# Side-chain changes in a nanobody against an OmpA family protein

The target was an OmpA family protein from the PVC group, possibly a single domain of it.

Target sequence: MGESLIIEELDGDHALMERFEDGVRVTDVSFDPVGFRYDSYQIDGAEVGKLNRVADYLRGEGGVNLVVEGHCDERGSREYNMSLGEHRALAVRAYLIGLGVDSARIQTRSYGEEKPIDMGHNDAAWTRNRRGEFALYR

Starting nanobody binder (numbered sequentially, not by an antibody scheme): EVQLVESGGGLVQPGGSLRLSCTASGMSSSVKAMGWYRQAPGNQRELAATILSDTVIVYADSVKGRFTISRDKNTVYLQMNSLKPEDTAVYYCHLYTFDDNGNSFDYWGQGTQVTVSS

This is the structural model for those sequences.
Amino acid sequence: MGESLIIEELDGDHALMERFEDGVRVTDVSFDPVGFRYDSYQIDGAEVGKLNRVADYLRGEGGVNLVVEGHCDERGSREYNMSLGEHRALAVRAYLIGLGVDSARIQTRSYGEEKPIDMGHNDAAWTRNRRGEFALYR
Amino acid sequence: EVQLVESGGGLVQPGGSLRLSCTASGMSSSVKAMGWYRQAPGNQRELAATILSDTVIVYADSVKGRFTISRDKNTVYLQMNSLKPEDTAVYYCHLYTFDDNGNSFDYWGQGTQVTVSS
């Protein structure tokens, strides 16, 4: 590894976005995770209400940014699940932009199967783990 | 410098078709999403269709079955069939990229007008 690379400002009609996680985590508000069916990144109509609430909040709170965190249950390879988690987070991001949230305020991360919220090895646990979470920063 | 060049908009009758294209050039980061959003007068911008990576396609419910998105290298296409007056909007090409350091970049085209006469 050589010297640190000096990052030049980019020109034109694009935005260079720093990592939102370097800011201060907002903990006084939270949103229910978006659930996903097995091996799917599709957002079911029943989940769209959750996205509306997140979008409404962000439009009302101009100083808050969002990281969408994609998660999977344990089935499949770690590499496959990293990709699936990313697709889930990107799908959620696409919907939020379409609901009027400025794209510059939404970043995505994937954790694949590495951060389960239920350690069980059954359908109920797997359902809870297949999710997109919302982390807010200012 | 990244540039997005859009084409294919215009005026059509209800039931007609249009094909939009958008070519991206000057990128140095990997493409994570490339697609189309639209904005009608007085409304907020909304998703129409996007390709995530190479294989994952997301459509808004309002266009599913009528619009088809496809990508060939750095060009994304939106085939719009069975057009309705409510499809009238400015259509924006969108590109989302990541570099190896976790920095992300959004790029937006200038927009192309689609008008479906009632």

All structures and changes in binding described here were computed, not measured.

## 1. L52N

With the starting design as the template, the predicted outcome of L52N was a loss in binding. The binder's L52, in CDR2, had rested against the target's helical residues H87 and L90, whereas the variant could not be placed reliably. A polar amide probably made a poor substitute for leucine beside the nonpolar L90.

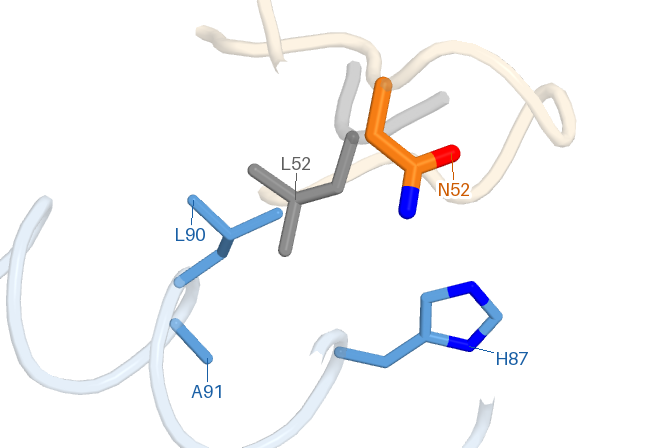
L52N near target H87, L90 and A91, with the old side chain in gray, the new one in orange and target residues in blue. Dashes in these pictures mark polar contacts in a single prediction; the text follows the consensus of the predictions, so the two can differ.

## 2. Y96R

Following Y96R, the target was expected to be bound less well than by the template. In CDR3, the binder's Y96 had lain against target L90 and R93. Arginine left the binding geometry uncertain, perhaps because it brought a positive charge close to that of R93.

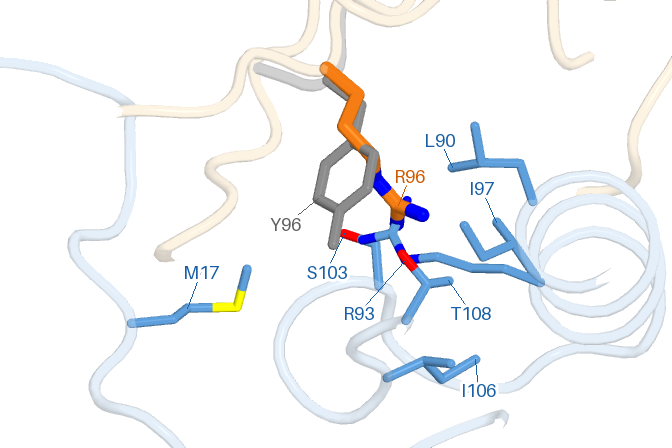
Y96R laid onto the template's pose, near target L90, R93, I97 and S103.

## 3. Y59S

Y59S made the binder a better partner for the target in the prediction, and this variant became the template. The CDR2 tyrosine had made no consistent contact, but S59 hydrogen-bonded through its backbone to target Y95. The binder also shifted, gaining a bond from its I57 backbone to target Q42 and losing the contact of its N103 with target L16. Since the new bonds used the binder's main chain, removing the ring may have helped by letting CDR2 settle differently.

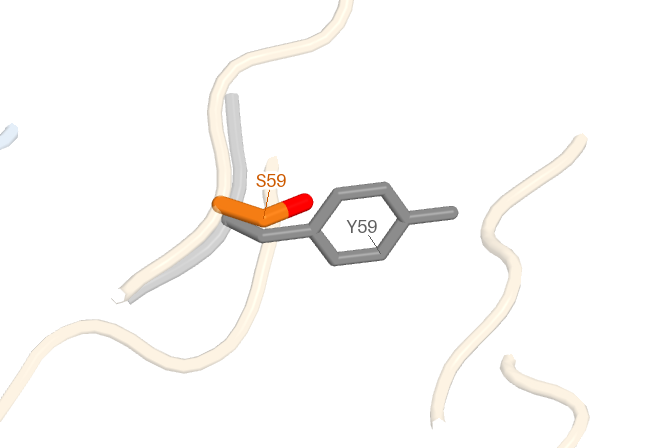
Y59S, with no target residue close enough to be drawn.

## 4. V58F and Y96W

Introducing V58F and Y96W together greatly decreased the predicted affinity. The binder's V58, in CDR2, had nestled among target Y41, A91 and Y95, while its Y96 met target L90 and R93. No dependable complex emerged with the larger rings. Crowding at either site was plausible, but the two effects could not be separated.

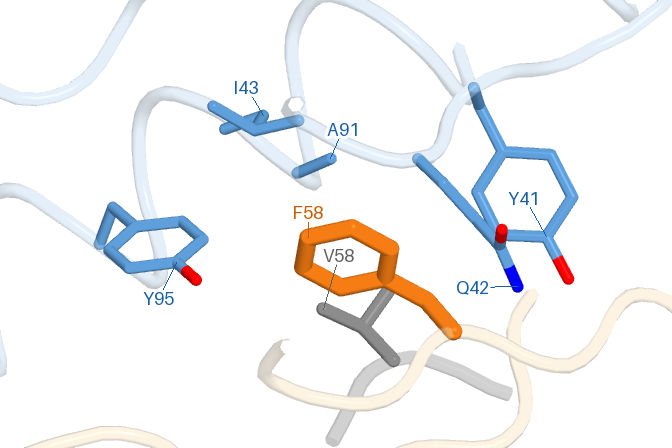
V58F near target Y41, Q42, I43, A91 and Y95.

## 5. Y96V

Adding Y96V to the template was expected to make binding much weaker. The binder's tyrosine had covered target L90 and R93, and with valine no clear placement was found. This short, branched side chain presumably gave up the ring's packing without offering a polar group to R93 in return.

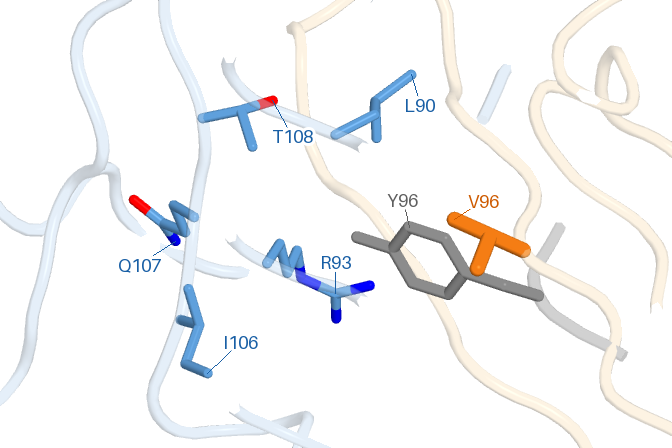
Y96V near target L90, R93, I106 and T108.

## 6. Y96N

Y96N strongly favored binding in the model and was carried into the template. Where tyrosine had leaned on target L90 and R93, asparagine formed hydrogen bonds with target R93 and S103. A compact amide apparently suited these polar partners better than a ring did.

The pose moved as well. The binder's framework residue R45 gained a hydrogen bond to the backbone of target G98, while binder L52 lost contact with target H87 and A91. Binder K32 gave up a salt bridge with target E86 and came to lie against the like-charged target R93. The predicted gain thus belonged to a rearranged interface and came despite some apparent costs.

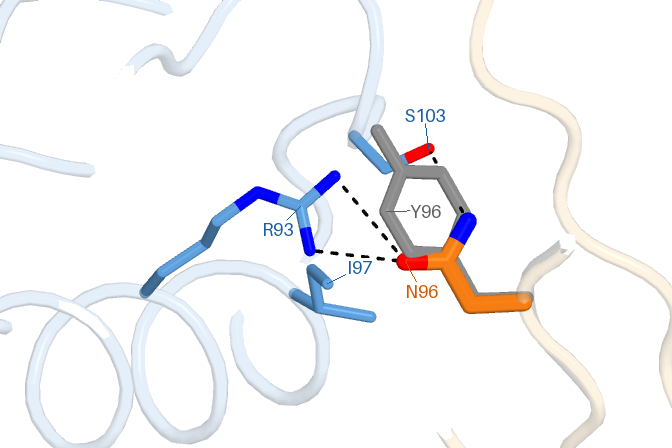
Y96N, with the old binder laid onto the new pose, near target R93, I97 and S103.

## 7. D106W

Relative to the new template, the computed outcome of D106W was a large loss. The binder's D106, in CDR3, had sat against target S103 and hydrogen-bonded to both its side chain and its backbone, although it lay near the negatively charged target D102. Tryptophan removed that like-charge pairing but yielded no trustworthy pose, probably because a bulky indole could not reproduce the carboxylate's bonds.

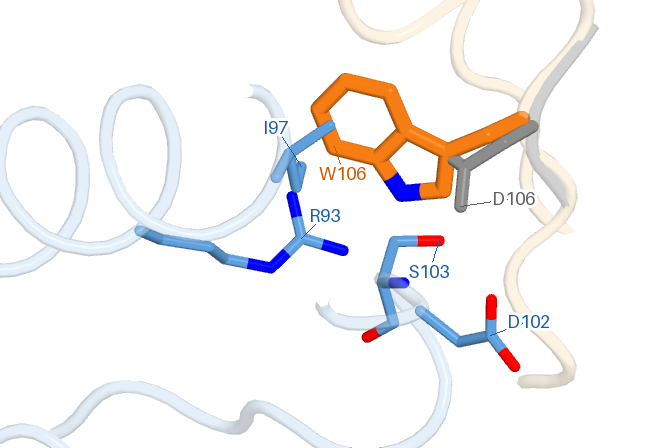
D106W laid onto the template's pose, near target R93, I97, D102 and S103.

## 8. D106M

After D106M, the target was predicted to be bound far less well than by the template. Methionine is slimmer and more flexible than tryptophan, yet it too left the complex poorly defined. Both replacements lacked the oxygens with which aspartate could engage target S103, suggesting that those hydrogen bonds mattered more than any repulsion from target D102.

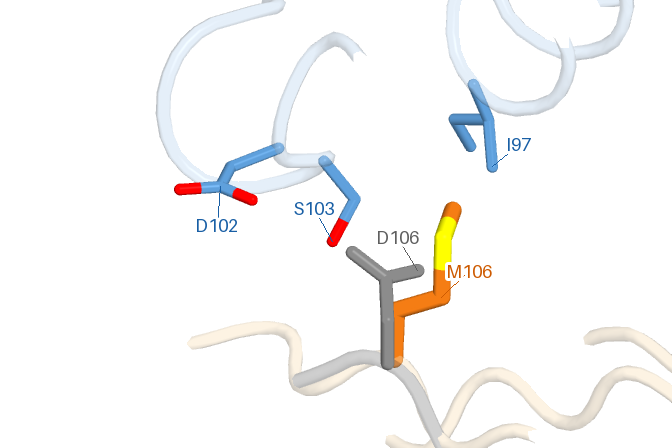
D106M laid onto the template's pose, near target I97, D102 and S103.

## 9. N101Q and S104F

N101Q with S104F made the modelled nanobody bind much worse. Within CDR3, N101 had only grazed target L16 and M17, whereas S104 had hydrogen-bonded to target R93 and S103. The variant had no convincing binding position. Exchanging a small hydroxyl for a phenyl ring seemed the likelier cause, although neither change was tested alone.

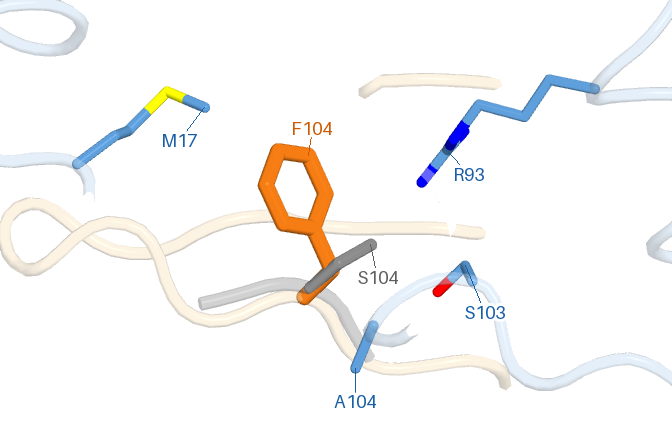
S104F laid onto the template's pose, near target M17, R93, S103 and A104.

## 10. N101L and S104L

Introducing N101L and S104L sharply lowered the expected affinity. Leucine at binder position 101 might in principle have suited the nonpolar target L16 and M17, but at 104 it could not replace the serine's bonds to target R93 and S103. The placement was again unreliable, consistent with a need for serine's hydroxyl, though the paired changes left this unproven.

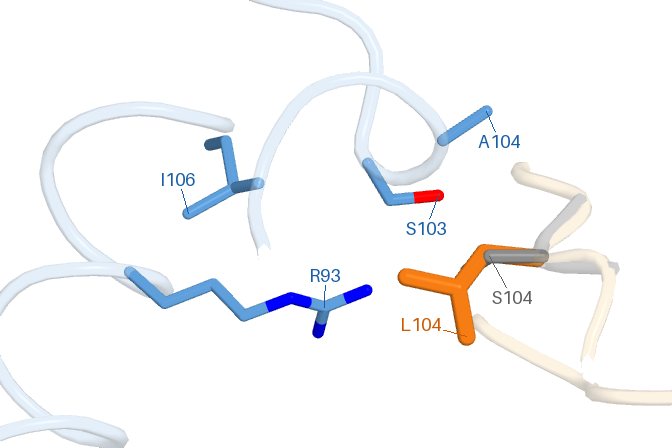
S104L laid onto the template's pose, near target R93, S103, A104 and I106.

## 11. I57R

Adding I57R was predicted to weaken binding greatly. The binder's I57, in CDR2, had bonded through its backbone to the target's loop residues Y41 and Q42, and the arginine variant found no well-defined pose. Arginine has the same backbone groups, so the contacts did not explain the result. The β-branched isoleucine may have helped to keep this segment extended.

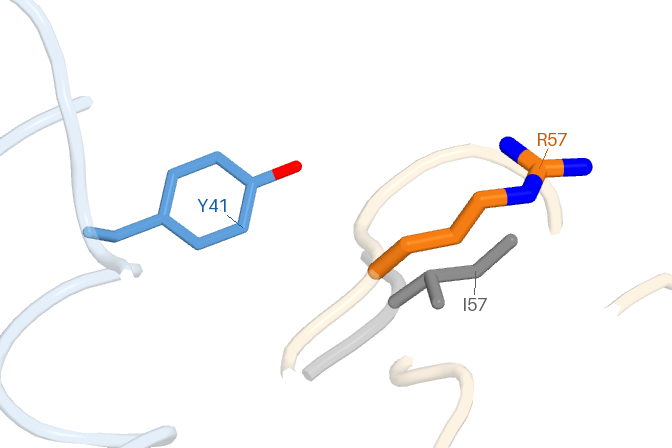
I57R near target Y41.

## 12. K32N and F105V

Together, K32N and F105V strongly disfavored binding in the prediction. The binder's K32, in CDR1, had pressed against target R93 despite their shared charge, and its F105, in CDR3, had just brushed target S103. Removing the charge might have seemed helpful, yet the variant could not be positioned with confidence. These contacts offered little explanation, and either change could have disturbed the binder's own loops.

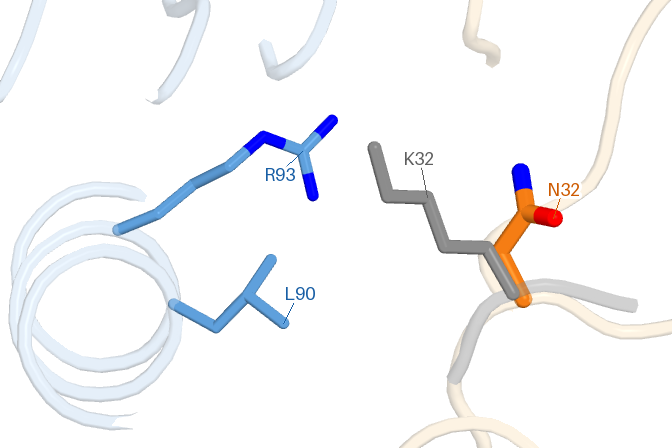
K32N laid onto the template's pose, near target L90 and R93.

## 13. N96G

Against the template, the predicted outcome of N96G was a heavy loss. Glycine removed the binder's amide that had bonded to target R93 and S103, and the complex became uncertain. The advantage of asparagine over tyrosine was therefore unlikely to be a matter of smaller size alone, although glycine may also have loosened CDR3.

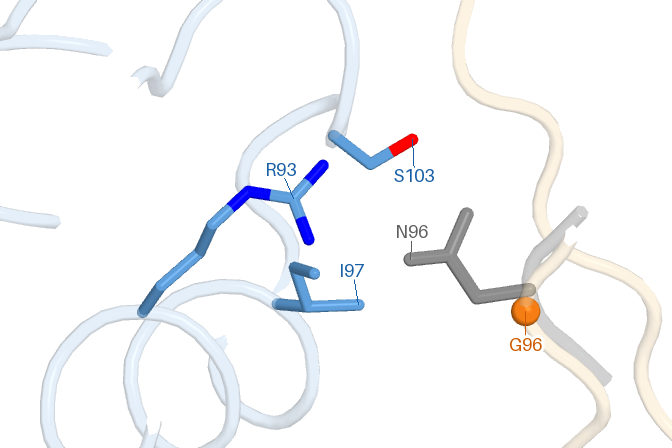
N96G near target R93, I97 and S103.

## 14. L52I and S53N

Following L52I and S53N, the target was expected to be bound better, and both CDR2 changes entered the template. Isoleucine kept the leucine's contact with target L90, while N53 lightly touched target D11 and L90, where serine had no lasting partner in the template. Elsewhere, binder V58 gained packing against target Y95, and binder K32 no longer lay against target R93. Better nonpolar packing and relief of that repulsion may have accounted for the gain, which could not be assigned to either change alone.

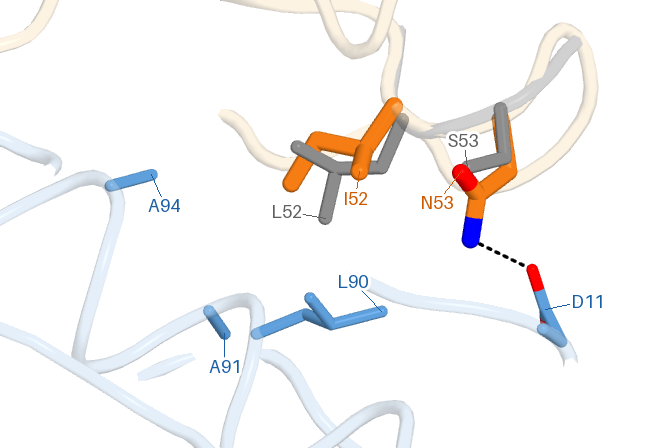
L52I and S53N near target D11, L90, A91 and A94.

## 15. H94Y and S104R

H94Y with S104R made the binder a far poorer partner in the model. In CDR3, H94 had rested on target I97, while S104 had bonded to target R93 and S103 and fitted against S103 and A104. No credible arrangement remained. Arginine would have put bulk and positive charge beside target R93, but the larger ring at binder position 94 could also have been responsible.

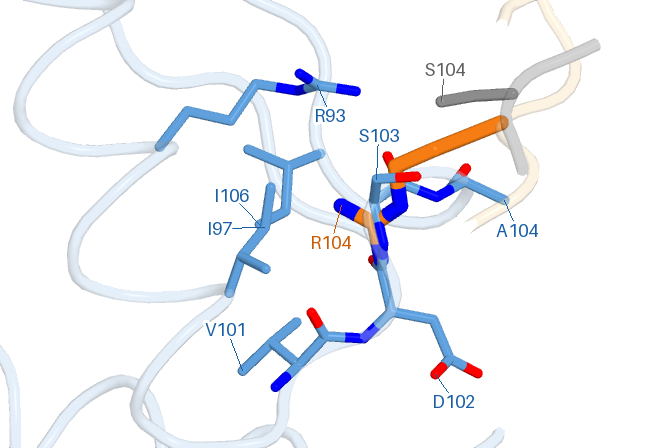
S104R laid onto the template's pose, near target R93, I97, D102, S103 and A104.

## 16. N96W

Introducing N96W greatly reduced the computed affinity. The binder's asparagine had linked target R93 and S103, whereas tryptophan gave no dependable pose. Its indole can donate a hydrogen bond but has no oxygen to accept one from arginine, and it was probably too large for the site.

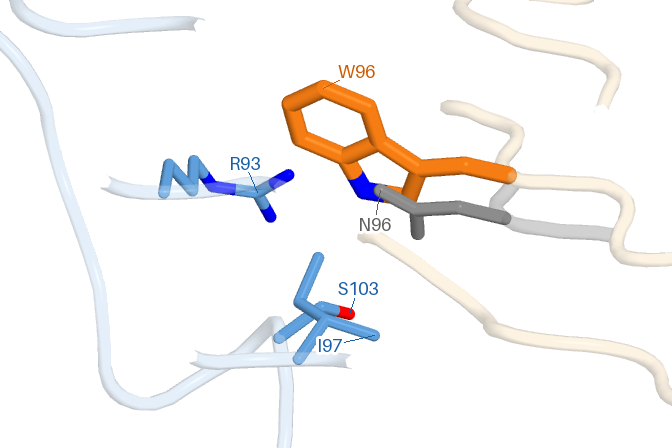
N96W near target R93, I97 and S103.

## 17. N96R and F98Y

Adding N96R and F98Y was expected to make binding much weaker. The binder's N96 had bonded to target R93 and S103, while its F98, also in CDR3, had no regular partner on the target. The variant's placement was unresolved. A long, positive side chain facing R93 was the more plausible cause, in line with the earlier Y96R result, but a contribution from F98Y could not be excluded.

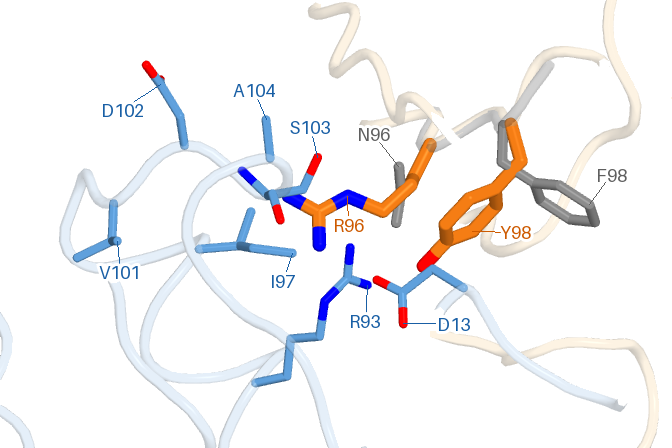
N96R and F98Y laid onto the template's pose, near target D13, R93, I97, D102 and S103.

## What the predictions favored

The best design was variant 14, carrying L52I, S53N, Y59S and Y96N. It was predicted to bind far better than the starting nanobody, and its interface was modelled with confidence.

Final sequence: EVQLVESGGGLVQPGGSLRLSCTASGMSSSVKAMGWYRQAPGNQRELAATIINDTVIVSADSVKGRFTISRDKNTVYLQMNSLKPEDTAVYYCHLNTFDDNGNSFDYWGQGTQVTVSS

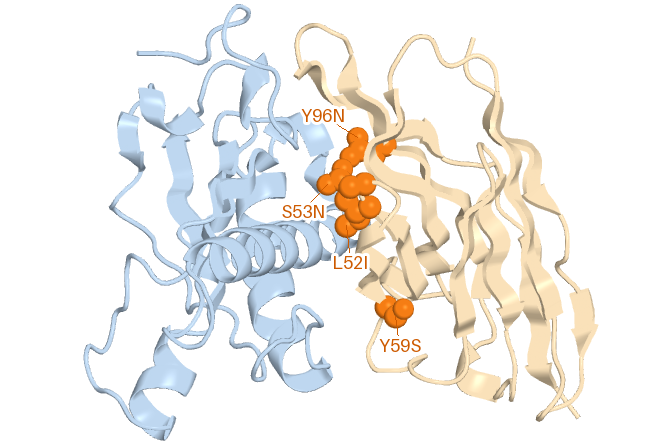
The whole final complex, with the target in pale blue, the binder in pale orange and side chains that differ from the start as orange spheres.

Around target R93 and S103, the predictions favored compact, oxygen-bearing side chains in CDR3, namely N96, S104 and D106. Asparagine at binder position 96 outperformed larger, smaller and nonpolar alternatives, and aspartate at 106 was preferred to both nonpolar replacements despite the nearby target D102. The case for S104 was less direct, because it was only changed alongside other residues.

Along the target helix from H87 to G98 and the neighboring loop, the models favored moderately sized aliphatic residues in CDR2. Binder I52 met target L90, V56 met target Y41 and H87, and V58 met target Y41, A91 and Y95. The backbones of binder I57 and S59 bonded to the target loop at Y41 and Q42, with isoleucine preferred to arginine at 57 and serine to tyrosine at 59. Binder Y37, H94 and W108 covered target I97, L47 lay on target Y95, and Y37 and R45 bonded to the helix backbone, although none of these was varied alone.

The predictions argued against bulky or positive side chains in the polar cluster facing target R93, against removing the groups that bonded to target S103, and against asparagine at binder position 52. Overall, they favored small hydrogen-bonding residues at R93 and S103, nonpolar packing along the helix, and a CDR2 backbone able to reach Y41 and Q42.